The target is a putative bacterial enzyme related to lactoylglutathione lyase.

Target sequence, possibly a single domain: MFKQTKAYSGFSVDDLQKAKAFYQDTLGLEVTEDLPTDDPGMKMLTLHIAGGNNILVYPKPNHTPATFTILNFPVPDIEKAVAELTKRGIRFLQYEGDIATNEKGIASGGGIKIAWFEDPAGNILSVLEEK

Starting antibody, with heavy (HC) and light (LC) chains each numbered sequentially: VH: EVQLQQSGVELVRAGSSVKMSCKASGYTFTDYFMNWVKQRPGQGLEWIGYNYPGDGEIAYNEKFKGKTTLTVDKSSSTAYMQLRSLTSEDSAVYFCARFDGGNYRDYRGYWGQGTTLTVSS VL: DIQMTQIPSSLSASLGDRVSISCRASQDIFFYLNWYQQKPDGTIKLLIYFANDLQSGVPSRFSGSGSGTDYSLTISNLEQEDIATYFCQQSRRVPKTFGGGTKLEIK

The predicted pose of the binder on its target:
């Protein structure tokens, strides 16, 4: 039914302007604002990403962040990416057990290195390096 | 617990130099900017500059470029500020401060207690 | 350089009052604005970061608001311990400039 349909992803945040600052300024994505009605409270963001269709970001007053990763950023050098994002103010999540992270927040296993962080609304994102 | 412990009171002669310290503890020193701020008696706050210990980036307020030298010692988690060619205009309290705290959900700023510098003629 | 204009320079109020301090930037600072409290003994602490986020351990009677170039700090239910000088600071661009300060007195 939808094989040829150009679907796109979306997620909510609790403060749209803070989300814009994060995705545009901190992460360096191209971000545009959409106002589909005359109501300023209906403003949304579009994230323009290189790897697929645009992502919709919308404000939700009762936003509850997911407990899973909503967006992954493949990088050629995770050590360098983590260092740069830390300098930009990102604090990487620390895990123990099966996905234990090092002091910088990097977990390694199965030929993959990965580090997780949050946006201002508590949504979980990652950077990862694959062989 | 994050702490920024600054060196003690300085009384120095005009024309000399002074180097004051700020020892950081309770966090990863290389992950945060270390800022320096000047406050003359009864006056506001002036930003002097920063180091980023993680990559060695330094920035100065142009007003203080030539007057100040900012350095860090990563092994002791200590930041230093040197002031040269001291005049009475340099008499002030000098603070070290960590403005940038983290991601937008857990930003935490911290200030040292200040070092009072008195320049005598 | 981004200029920060803080009004008023001094303020006298009674215990229990609500007061507001305004801070204006010479250009858009995109919520990168902090509020600091300096007690009479000279110690400085962060109250508000990113325009309206409260630092851990700061009483909820402190609040921040604003966007673009215009920001404010509001203190409700003034208490004796609120005697201090308050500073705004933009953290958007180097140099990281401060407002001129507001000295608050309780009469």
């Amino acid at each position: 039914m939808f094989k040829q349909t150009k679907a796109y992803s979306g997620f909510s945040v609790d403060d749209l302007q803070k989300a814009k600052a994060f995705y545009q300024d901190t992460l360096g994505l191209e971000v545009t604002e959409d106002l589909p009605t005359d109501d300023p409270g209906m403003k949304m963001l579009t994230l323009h990403i290189a790897g697929g269709n645009n992502i919709l970001v919308y404000p939700k007053p009762n936003h509850t962040p997911a407990t899973f990763t909503i967006l992954n950023f493949p990088v050629p050098d995770i050590e360098k990416a983590v260092a740069e994002l830390t300098k930009r103010g990102i604090r990487f999540l620390q895990y123990e057990g099966d996905i234990a992270t090092n002091e910088k927040g990097i977990a390694s296993g199965g030929g993959i290195k990965i580090a997780w962080f949050e946006d201002p609304a508590g949504n979980i994102l990652s950077v990862l390096e694959e062989k | 617990e994050v702490q920024l412990q600054q060196s003690g009171v300085e009384l120095v002669r005009a024309g000399s130099s002074v180097k004051m310290s700020c020892k950081a503890s309770g966090y990863t020193f290389t992950d945060y900017f270390m800022n320096w701020v000047k406050q003359r008696p009864g006056q506001g706050l002036e930003w002097i500059g920063y180091n980023y210990p993680g990559d060695g980036e330094i920035a100065y307020n142009e007003k203080f470029k030539g007057k100040t030298t900012l350095t860090v010692d990563k092994s002791s988690s200590t930041a230093y500020m040197q002031l040269r060619s001291l005049t009475s205009e340099d008499s002030a309290v000098y603070f070290c401060a960590r403005f940038d705290g983290g991601n937008y959900r857990d930003y935490r700023g911290y200030w040292g207690q200040g070092t009072t510098l008195t320049v005598s003629s | 350089d981004i200029q920060m204009t803080q009004i008023p320079s001094s303020l006298s109020a009674s215990l229990g009052d609500r007061v507001s301090i305004s801070c204006r930037a010479s250009q858009d600072i995109f919520f990168y604005l902090n509020w600091y409290q300096q007690k009479p003994d000279g110690t400085i602490k962060l109250l508000i970061y990113f325009a309206n986020d409260l630092q851990s351990g700061v009483p909820s009677r402190f609040s921040g608001s604003g966007s673009g170039t215009d920001y404010s700090l509001t203190i409700s239910n003034l208490e004796q311990e609120d005697i201090a000088t308050y500073f705004c600071q933009q953290s958007r661009r180097v140099p990281k400039t401060f407002g001129g300060g507001t000295k608050l007195e309780i009469k």

The structures and binding effects that follow may be plausible, but all are computed predictions and none is measured.

## Variant 1: Two lysines

Problem: HC Glu57, in CDR-H2, forms a salt bridge with target Lys87, and LC Phe50, in CDR-L2, rests against target Lys18. Rank HC p.Glu57Ala/LC p.Phe50His against the starting design: which is predicted to bind more strongly?

Solution: The starting design, by far. The variant yields no reliable model of the complex. Alanine cannot pair with a charge and histidine is more polar than phenylalanine, so either swap could be responsible.

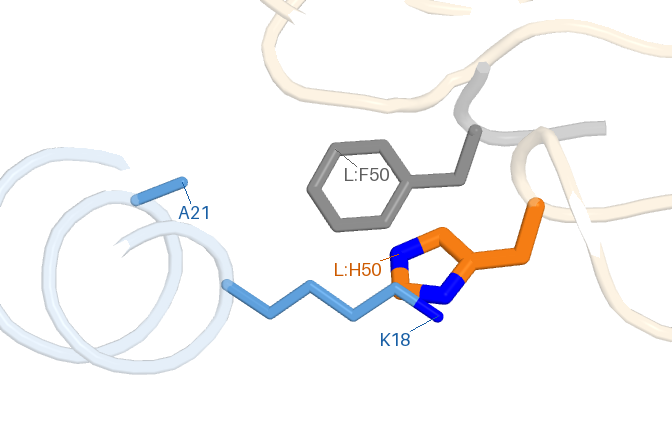
LC p.Phe50His beside target Lys18 and Ala21, with the old side chain gray, the new one orange and target residues blue. Dashes in these pictures mark polar contacts in a single prediction; some don't hold up in repeat predictions, and the text doesn't count them.

## Variant 2: A tyrosine out, a tyrosine in

Problem: HC Tyr52 lies against target Lys87, while HC Gly102, in CDR-H3, grazes target Gly89 and Arg91. Is HC p.Tyr52Gln/p.Gly102Tyr a help, a hindrance or neither for predicted binding?

Solution: A large hindrance, and no binding position can be trusted. Plausibly the lysine loses a ring to lean on, or the loop lacks room for a new one.

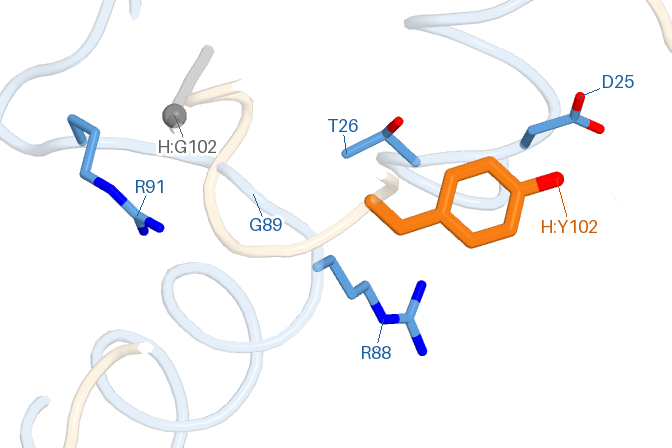
HC p.Gly102Tyr, overlaid on the earlier pose, near target Arg88, Gly89 and Arg91.

## Variant 3: The CDR-H3 backbone

Problem: HC Asp100 has no lasting contact with the target, and HC Gly102 only brushes it. Would HC p.Asp100Pro/p.Gly102Glu be expected to bind less well than the starting design?

Solution: Yes, far less well, with no convincing complex. Adding proline and removing glycine both restrict the backbone, which may distort the loop.

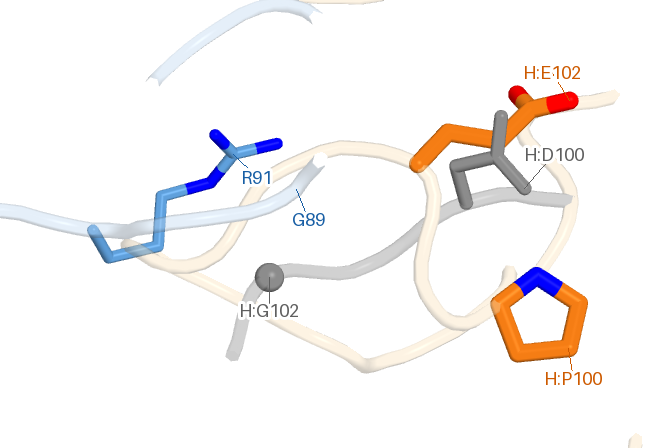
HC p.Asp100Pro/p.Gly102Glu, overlaid on the earlier pose, near target Gly89 and Arg91.

## Variant 4: Two loop positions

Problem: Neither HC Gly101 nor LC Phe30, in CDR-L1, touches the target consistently. Claim: HC p.Gly101Gln/LC p.Phe30Ser and the starting design bind about equally in prediction. True or false?

Solution: False; the variant is predicted to bind better and becomes the best design so far. HC Gln101 just reaches target Arg88, LC Ser30 stays clear, and HC Tyr104 now rests on target Gly89. These small changes do not readily explain the gain.

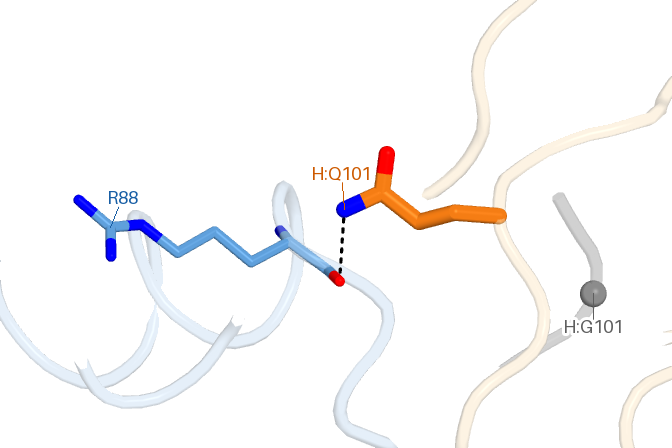
HC p.Gly101Gln near target Arg88, with the old binder overlaid on the new pose.

## Variant 5: An acid and an amide

Problem: HC Glu57 pairs with target Lys87, and HC Asn103 hydrogen-bonds to target Thr26. Which should bind more strongly in the model, HC p.Glu57Tyr/p.Asn103Leu or the best design so far?

Solution: The best design so far, by a wide margin. The variant's placement is uncertain. Losing the acid at HC 57 is again a suspect, though leucine also gives up a hydrogen bond.

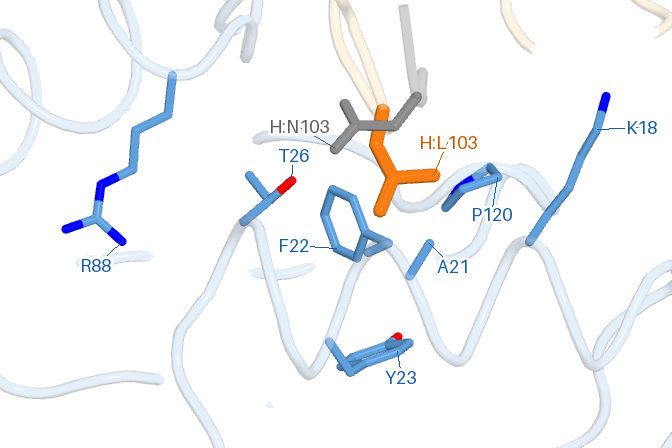
HC p.Asn103Leu, overlaid on the earlier pose, near target Ala21, Phe22 and Thr26.

## Variant 6: Moving an arginine

Problem: HC Arg105 forms a salt bridge with target Glu118 and lies on target Pro120 and Gly122. LC Asp53 pairs with target Lys18. What is your verdict on HC p.Arg105Val/LC p.Asp53Arg: help, hindrance or neither?

Solution: A predicted hindrance. HC Val105 only skims target Phe22 and Glu118, LC Arg53 puts a positive charge beside target Lys18, and HC Tyr104 slips off target Arg91. Two attractions vanish and a repulsion appears, which probably accounts for the decline.

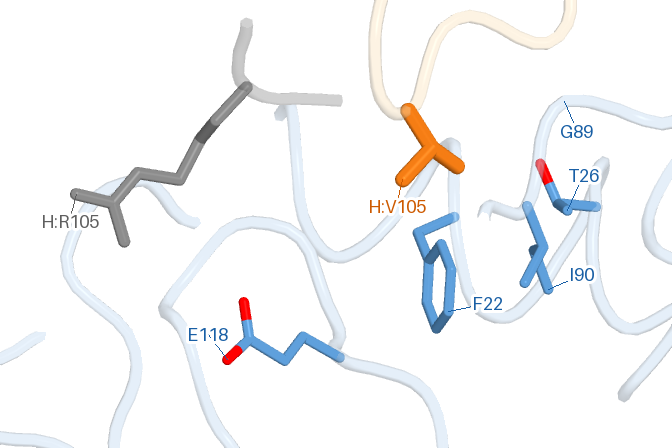
HC p.Arg105Val near target Phe22 and Glu118, with the old binder overlaid on the new pose.

## Variant 7: Across two heavy-chain loops

Problem: HC Asp55 forms another salt bridge with target Lys87. HC Tyr104 rests on target Gly89 and Arg91, hydrogen-bonding to the latter. Would HC p.Asp55Trp/p.Tyr104Ile be predicted to bind less well than the best design so far?

Solution: Yes, much less well, and it finds no dependable position. Tryptophan replaces a charge with bulk, and branched isoleucine may be a poor substitute for a flat ring.

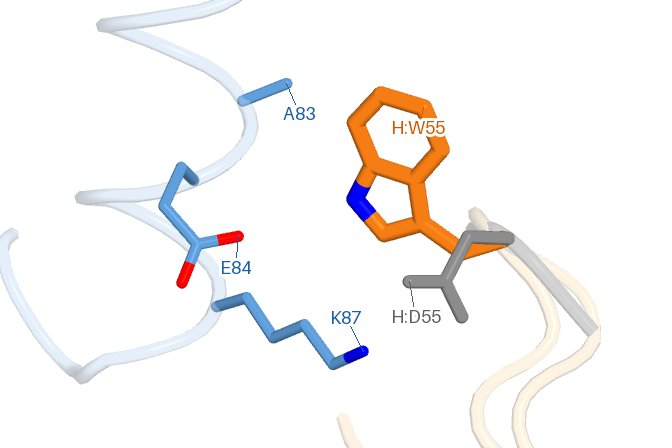
HC p.Asp55Trp, overlaid on the earlier pose, near target Ala83, Glu84 and Lys87.

## Variant 8: An acid on each chain

Problem: HC Glu57 and LC Asp53 pair with target Lys87 and Lys18, respectively. True or false: HC p.Glu57Trp/LC p.Asp53Ile leaves predicted binding about unchanged?

Solution: False; it is far worse, with no credible complex. Both lysines lose a charged partner to a hydrophobic side chain, a likely cost, though the two swaps cannot be judged separately.

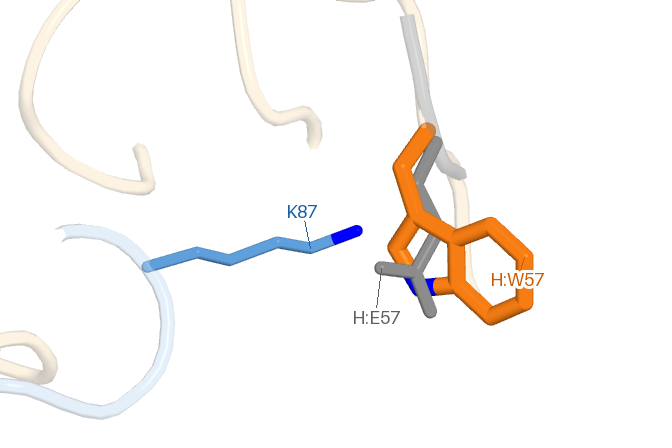
HC p.Glu57Trp, overlaid on the earlier pose, near target Lys87.

## Variant 9: Two tyrosines

Problem: HC Tyr52 contacts target Lys87, and HC Tyr104 contacts target Gly89 and Arg91. Rank HC p.Tyr52Gln/p.Tyr104Arg against the best design so far: which looks stronger?

Solution: The best design so far is predicted to be much stronger, and the variant cannot be placed with confidence. Two rings are gone, and the new arginine may be repelled by target Arg91.

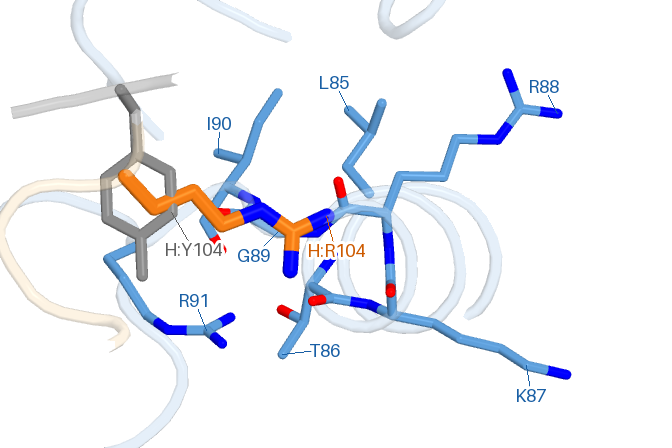
HC p.Tyr104Arg, overlaid on the earlier pose, near target Arg88, Gly89 and Arg91.

## Variant 10: Tryptophan and methionine

Problem: HC Phe33, in CDR-H1, leans on target Lys87, and HC Asn103 hydrogen-bonds to target Thr26. Does HC p.Phe33Trp/p.Asn103Met help predicted binding, hinder it or neither?

Solution: Neither, really, so the swaps are not kept. HC Trp33 stays against target Lys87 and hydrogen-bonds to its backbone, while HC Met103 grazes target Ala21, Phe22 and Thr26. LC Tyr32 gains contact with target Ala21, but LC Asn52 loses its hydrogen bond to target Lys18. Gains and losses may cancel.

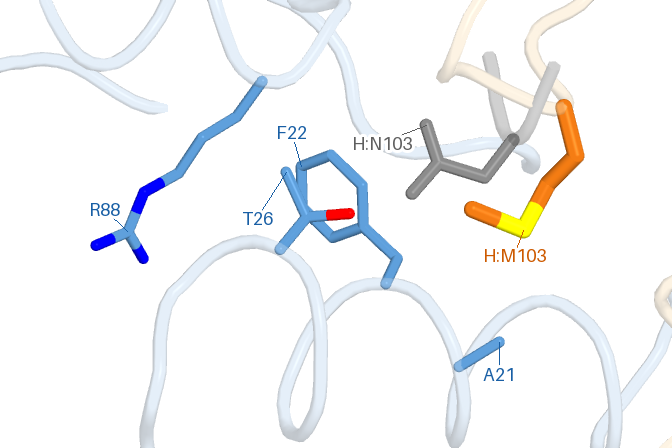
HC p.Asn103Met near target Ala21, Phe22 and Thr26.

## Variant 11: A methylene and a hydroxyl

Problem: HC Glu57 pairs with target Lys87, and HC Tyr104 lies on target Gly89 and Arg91, with a hydrogen bond to the arginine. Would HC p.Glu57Asp/p.Tyr104Phe be expected to bind less well than the best design so far?

Solution: No, it is predicted to bind better, and both swaps carry forward. HC Asp57 keeps the salt bridge and nestles against the lysine. HC Phe104 settles on target Ala21, Phe22 and Pro120, a nonpolar patch that probably suits a ring without a hydroxyl. HC Gln101 also gains a hydrogen bond to the backbone of target Lys87. Either swap could supply the benefit.

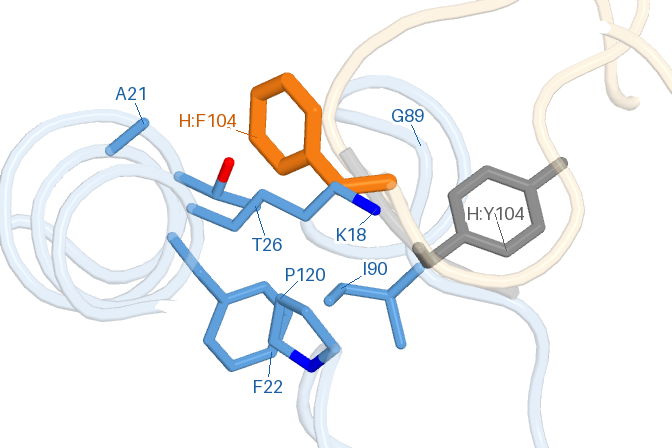
HC p.Tyr104Phe near target Ala21, Phe22 and Pro120.

## Variant 12: Light-chain charges

Problem: LC Asp53 pairs with target Lys18 but also sits near target Asp15. LC Arg92, in CDR-L3, forms a salt bridge with target Asp25. Claim: LC p.Asp53Ser/p.Arg92Lys matches the best design so far in predicted binding. True or false?

Solution: False; the variant comes out better and takes over as the best design so far. LC Ser53 hydrogen-bonds to target Lys18, LC Lys92 makes no lasting contact, and HC Gln101 loses its bond to target Lys87. Serine may help by keeping a polar link to the lysine without repelling target Asp15, though its effect is not isolated.

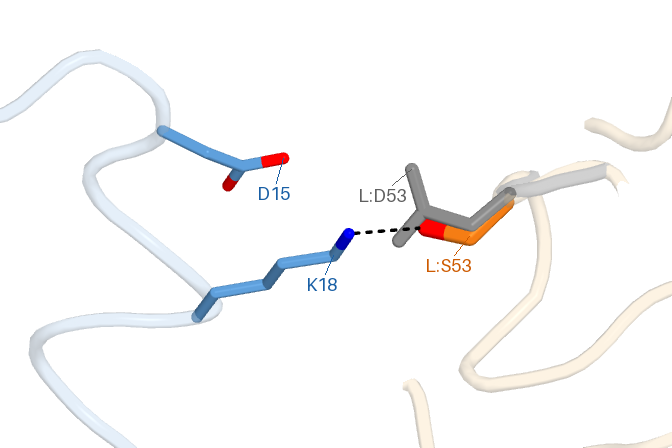
LC p.Asp53Ser near target Asp15 and Lys18.

## Variant 13: One larger, one smaller

Problem: HC Tyr52 rests on target Lys87. HC Arg105 stretches along target Glu118, Asp119, Pro120 and Gly122, pairing with the glutamate and hydrogen-bonding to the proline's backbone. Which is predicted to bind more strongly, HC p.Tyr52Trp/p.Arg105Asn or the best design so far?

Solution: The best design so far, by a long way. HC Trp52 touches target Thr86 and Lys87, but HC Asp55 no longer lies against that lysine. HC Asn105 contacts target Pro120 and hydrogen-bonds to the backbone of target Asp119, without a salt bridge. Asparagine probably lacks the needed reach and charge, and tryptophan may crowd its neighbor.

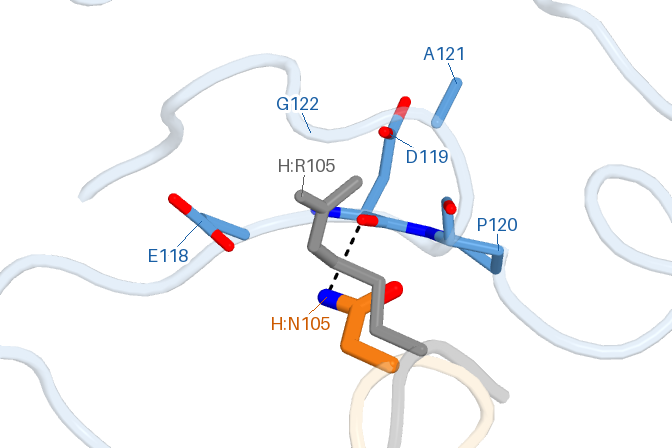
HC p.Arg105Asn near target Glu118, Asp119 and Pro120.

## Variant 14: The two CDR3 loops

Problem: HC Asn103 now only brushes target Gly89 and Arg91, and LC Lys92 has no consistent partner. What do you make of HC p.Asn103Ser/LC p.Lys92Phe: help, hindrance or neither?

Solution: A hindrance, in prediction. HC Ser103 hydrogen-bonds to the backbone of target Gly89, and LC Phe92 stays clear. Elsewhere, HC Asp31 loses its salt bridge to target Lys104, and LC Tyr32 leaves target Ala21. The cost may therefore be indirect.

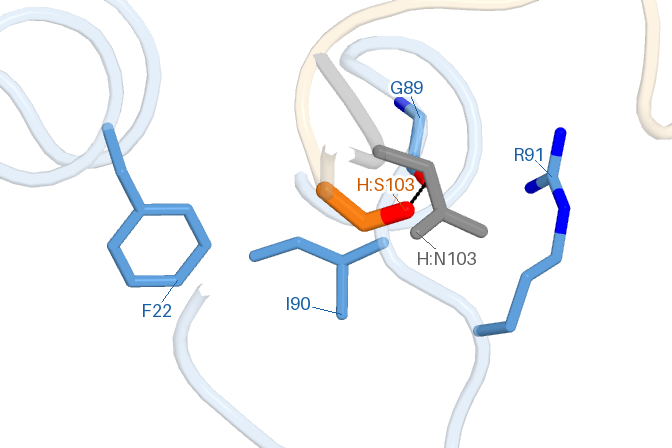
HC p.Asn103Ser near target Gly89 and Arg91.

## Variant 15: Asparagines in CDR-H1

Problem: HC Asp31 touches target Thr86, makes a backbone hydrogen bond with target Arg91 and pairs with target Lys104. HC Phe33 leans on target Lys87. Would HC p.Asp31Asn/p.Phe33Asn be modelled as binding less well than the best design so far?

Solution: Yes, far less well, with no trustworthy complex. One lysine loses an acid and another loses a ring, and neutral amides probably replace neither.

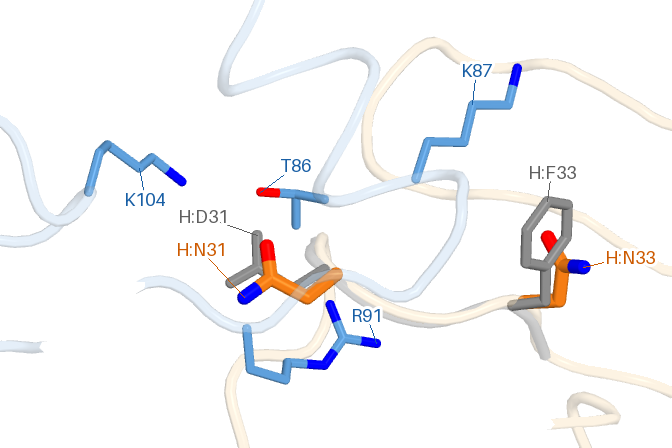
HC p.Asp31Asn/p.Phe33Asn, overlaid on the earlier pose, near target Thr86, Lys87, Arg91 and Lys104.

## Variant 16: The edge of CDR-L2

Problem: LC Tyr49, in the framework, grazes target Lys18, while LC Phe50 covers Gln17, Lys18 and Ala21 on a target helix. True or false: LC p.Tyr49Trp/p.Phe50Gln and the best design so far are expected to bind about equally?

Solution: False; the variant is predicted to bind worse. LC Trp49 lies against target Lys18, but LC Gln50 touches only that lysine. Reduced coverage of the helix is a likely reason.

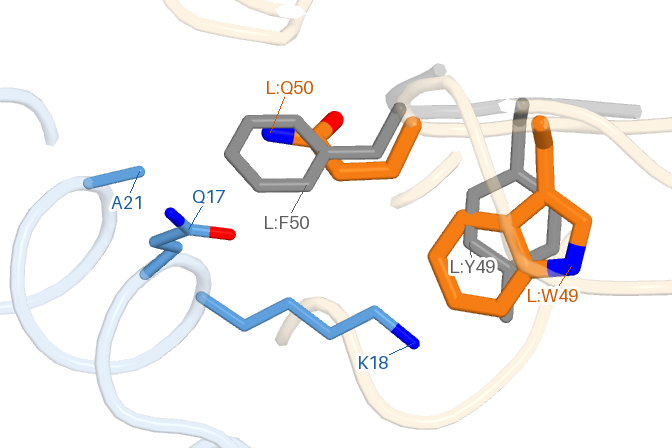
LC p.Tyr49Trp/p.Phe50Gln near target Gln17, Lys18 and Ala21.

## What this target wants

The best design overall is variant 12, carrying HC p.Glu57Asp/p.Gly101Gln/p.Tyr104Phe and LC p.Phe30Ser/p.Asp53Ser/p.Arg92Lys. It is predicted to bind far better than the start, with a confidently modelled interface.

Its sequence: VH: EVQLQQSGVELVRAGSSVKMSCKASGYTFTDYFMNWVKQRPGQGLEWIGYNYPGDGDIAYNEKFKGKTTLTVDKSSSTAYMQLRSLTSEDSAVYFCARFDQGNFRDYRGYWGQGTTLTVSS VL: DIQMTQIPSSLSASLGDRVSISCRASQDISFYLNWYQQKPDGTIKLLIYFANSLQSGVPSRFSGSGSGTDYSLTISNLEQEDIATYFCQQSKRVPKTFGGGTKLEIK

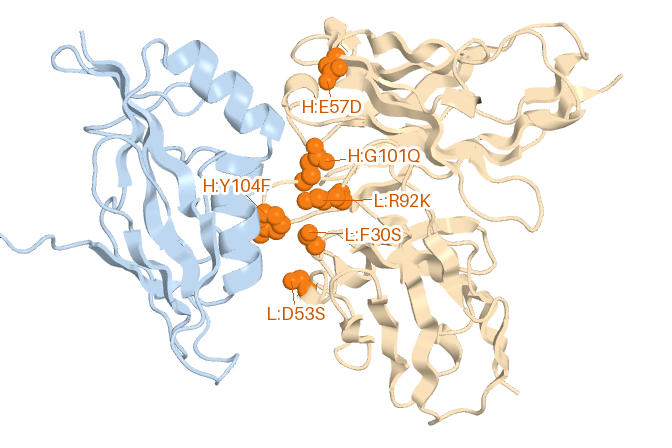
The final complex, with the target pale blue, the binder pale orange and side chains that differ from the start as orange spheres.

Because the swaps come in pairs, each preference is an inference. Around target Lys87, the predictions favor acids at HC 55 and 57, with HC Phe33 and Tyr52 against the lysine's side chain. Nearby, HC Asp31 pairs with target Lys104, and HC Tyr32 holds target Arg91.

In CDR-H3, they favor phenylalanine at HC 104 for the nonpolar patch of target Ala21, Phe22 and Pro120, and a long, positive arginine at HC 105 for target Glu118. Along the helix from target Gln17 to Asp25, they favor the rings of LC Phe31, Tyr32 and Phe50, with a small, neutral hydrogen-bonding residue at LC 53. The salt bridge from LC 92 appears dispensable.

The predictions argue against removing the heavy chain's acids at the interface, trading contacting rings for nonaromatic side chains, shortening HC Arg105, enlarging HC Gly102 or placing a positive charge beside target Lys18.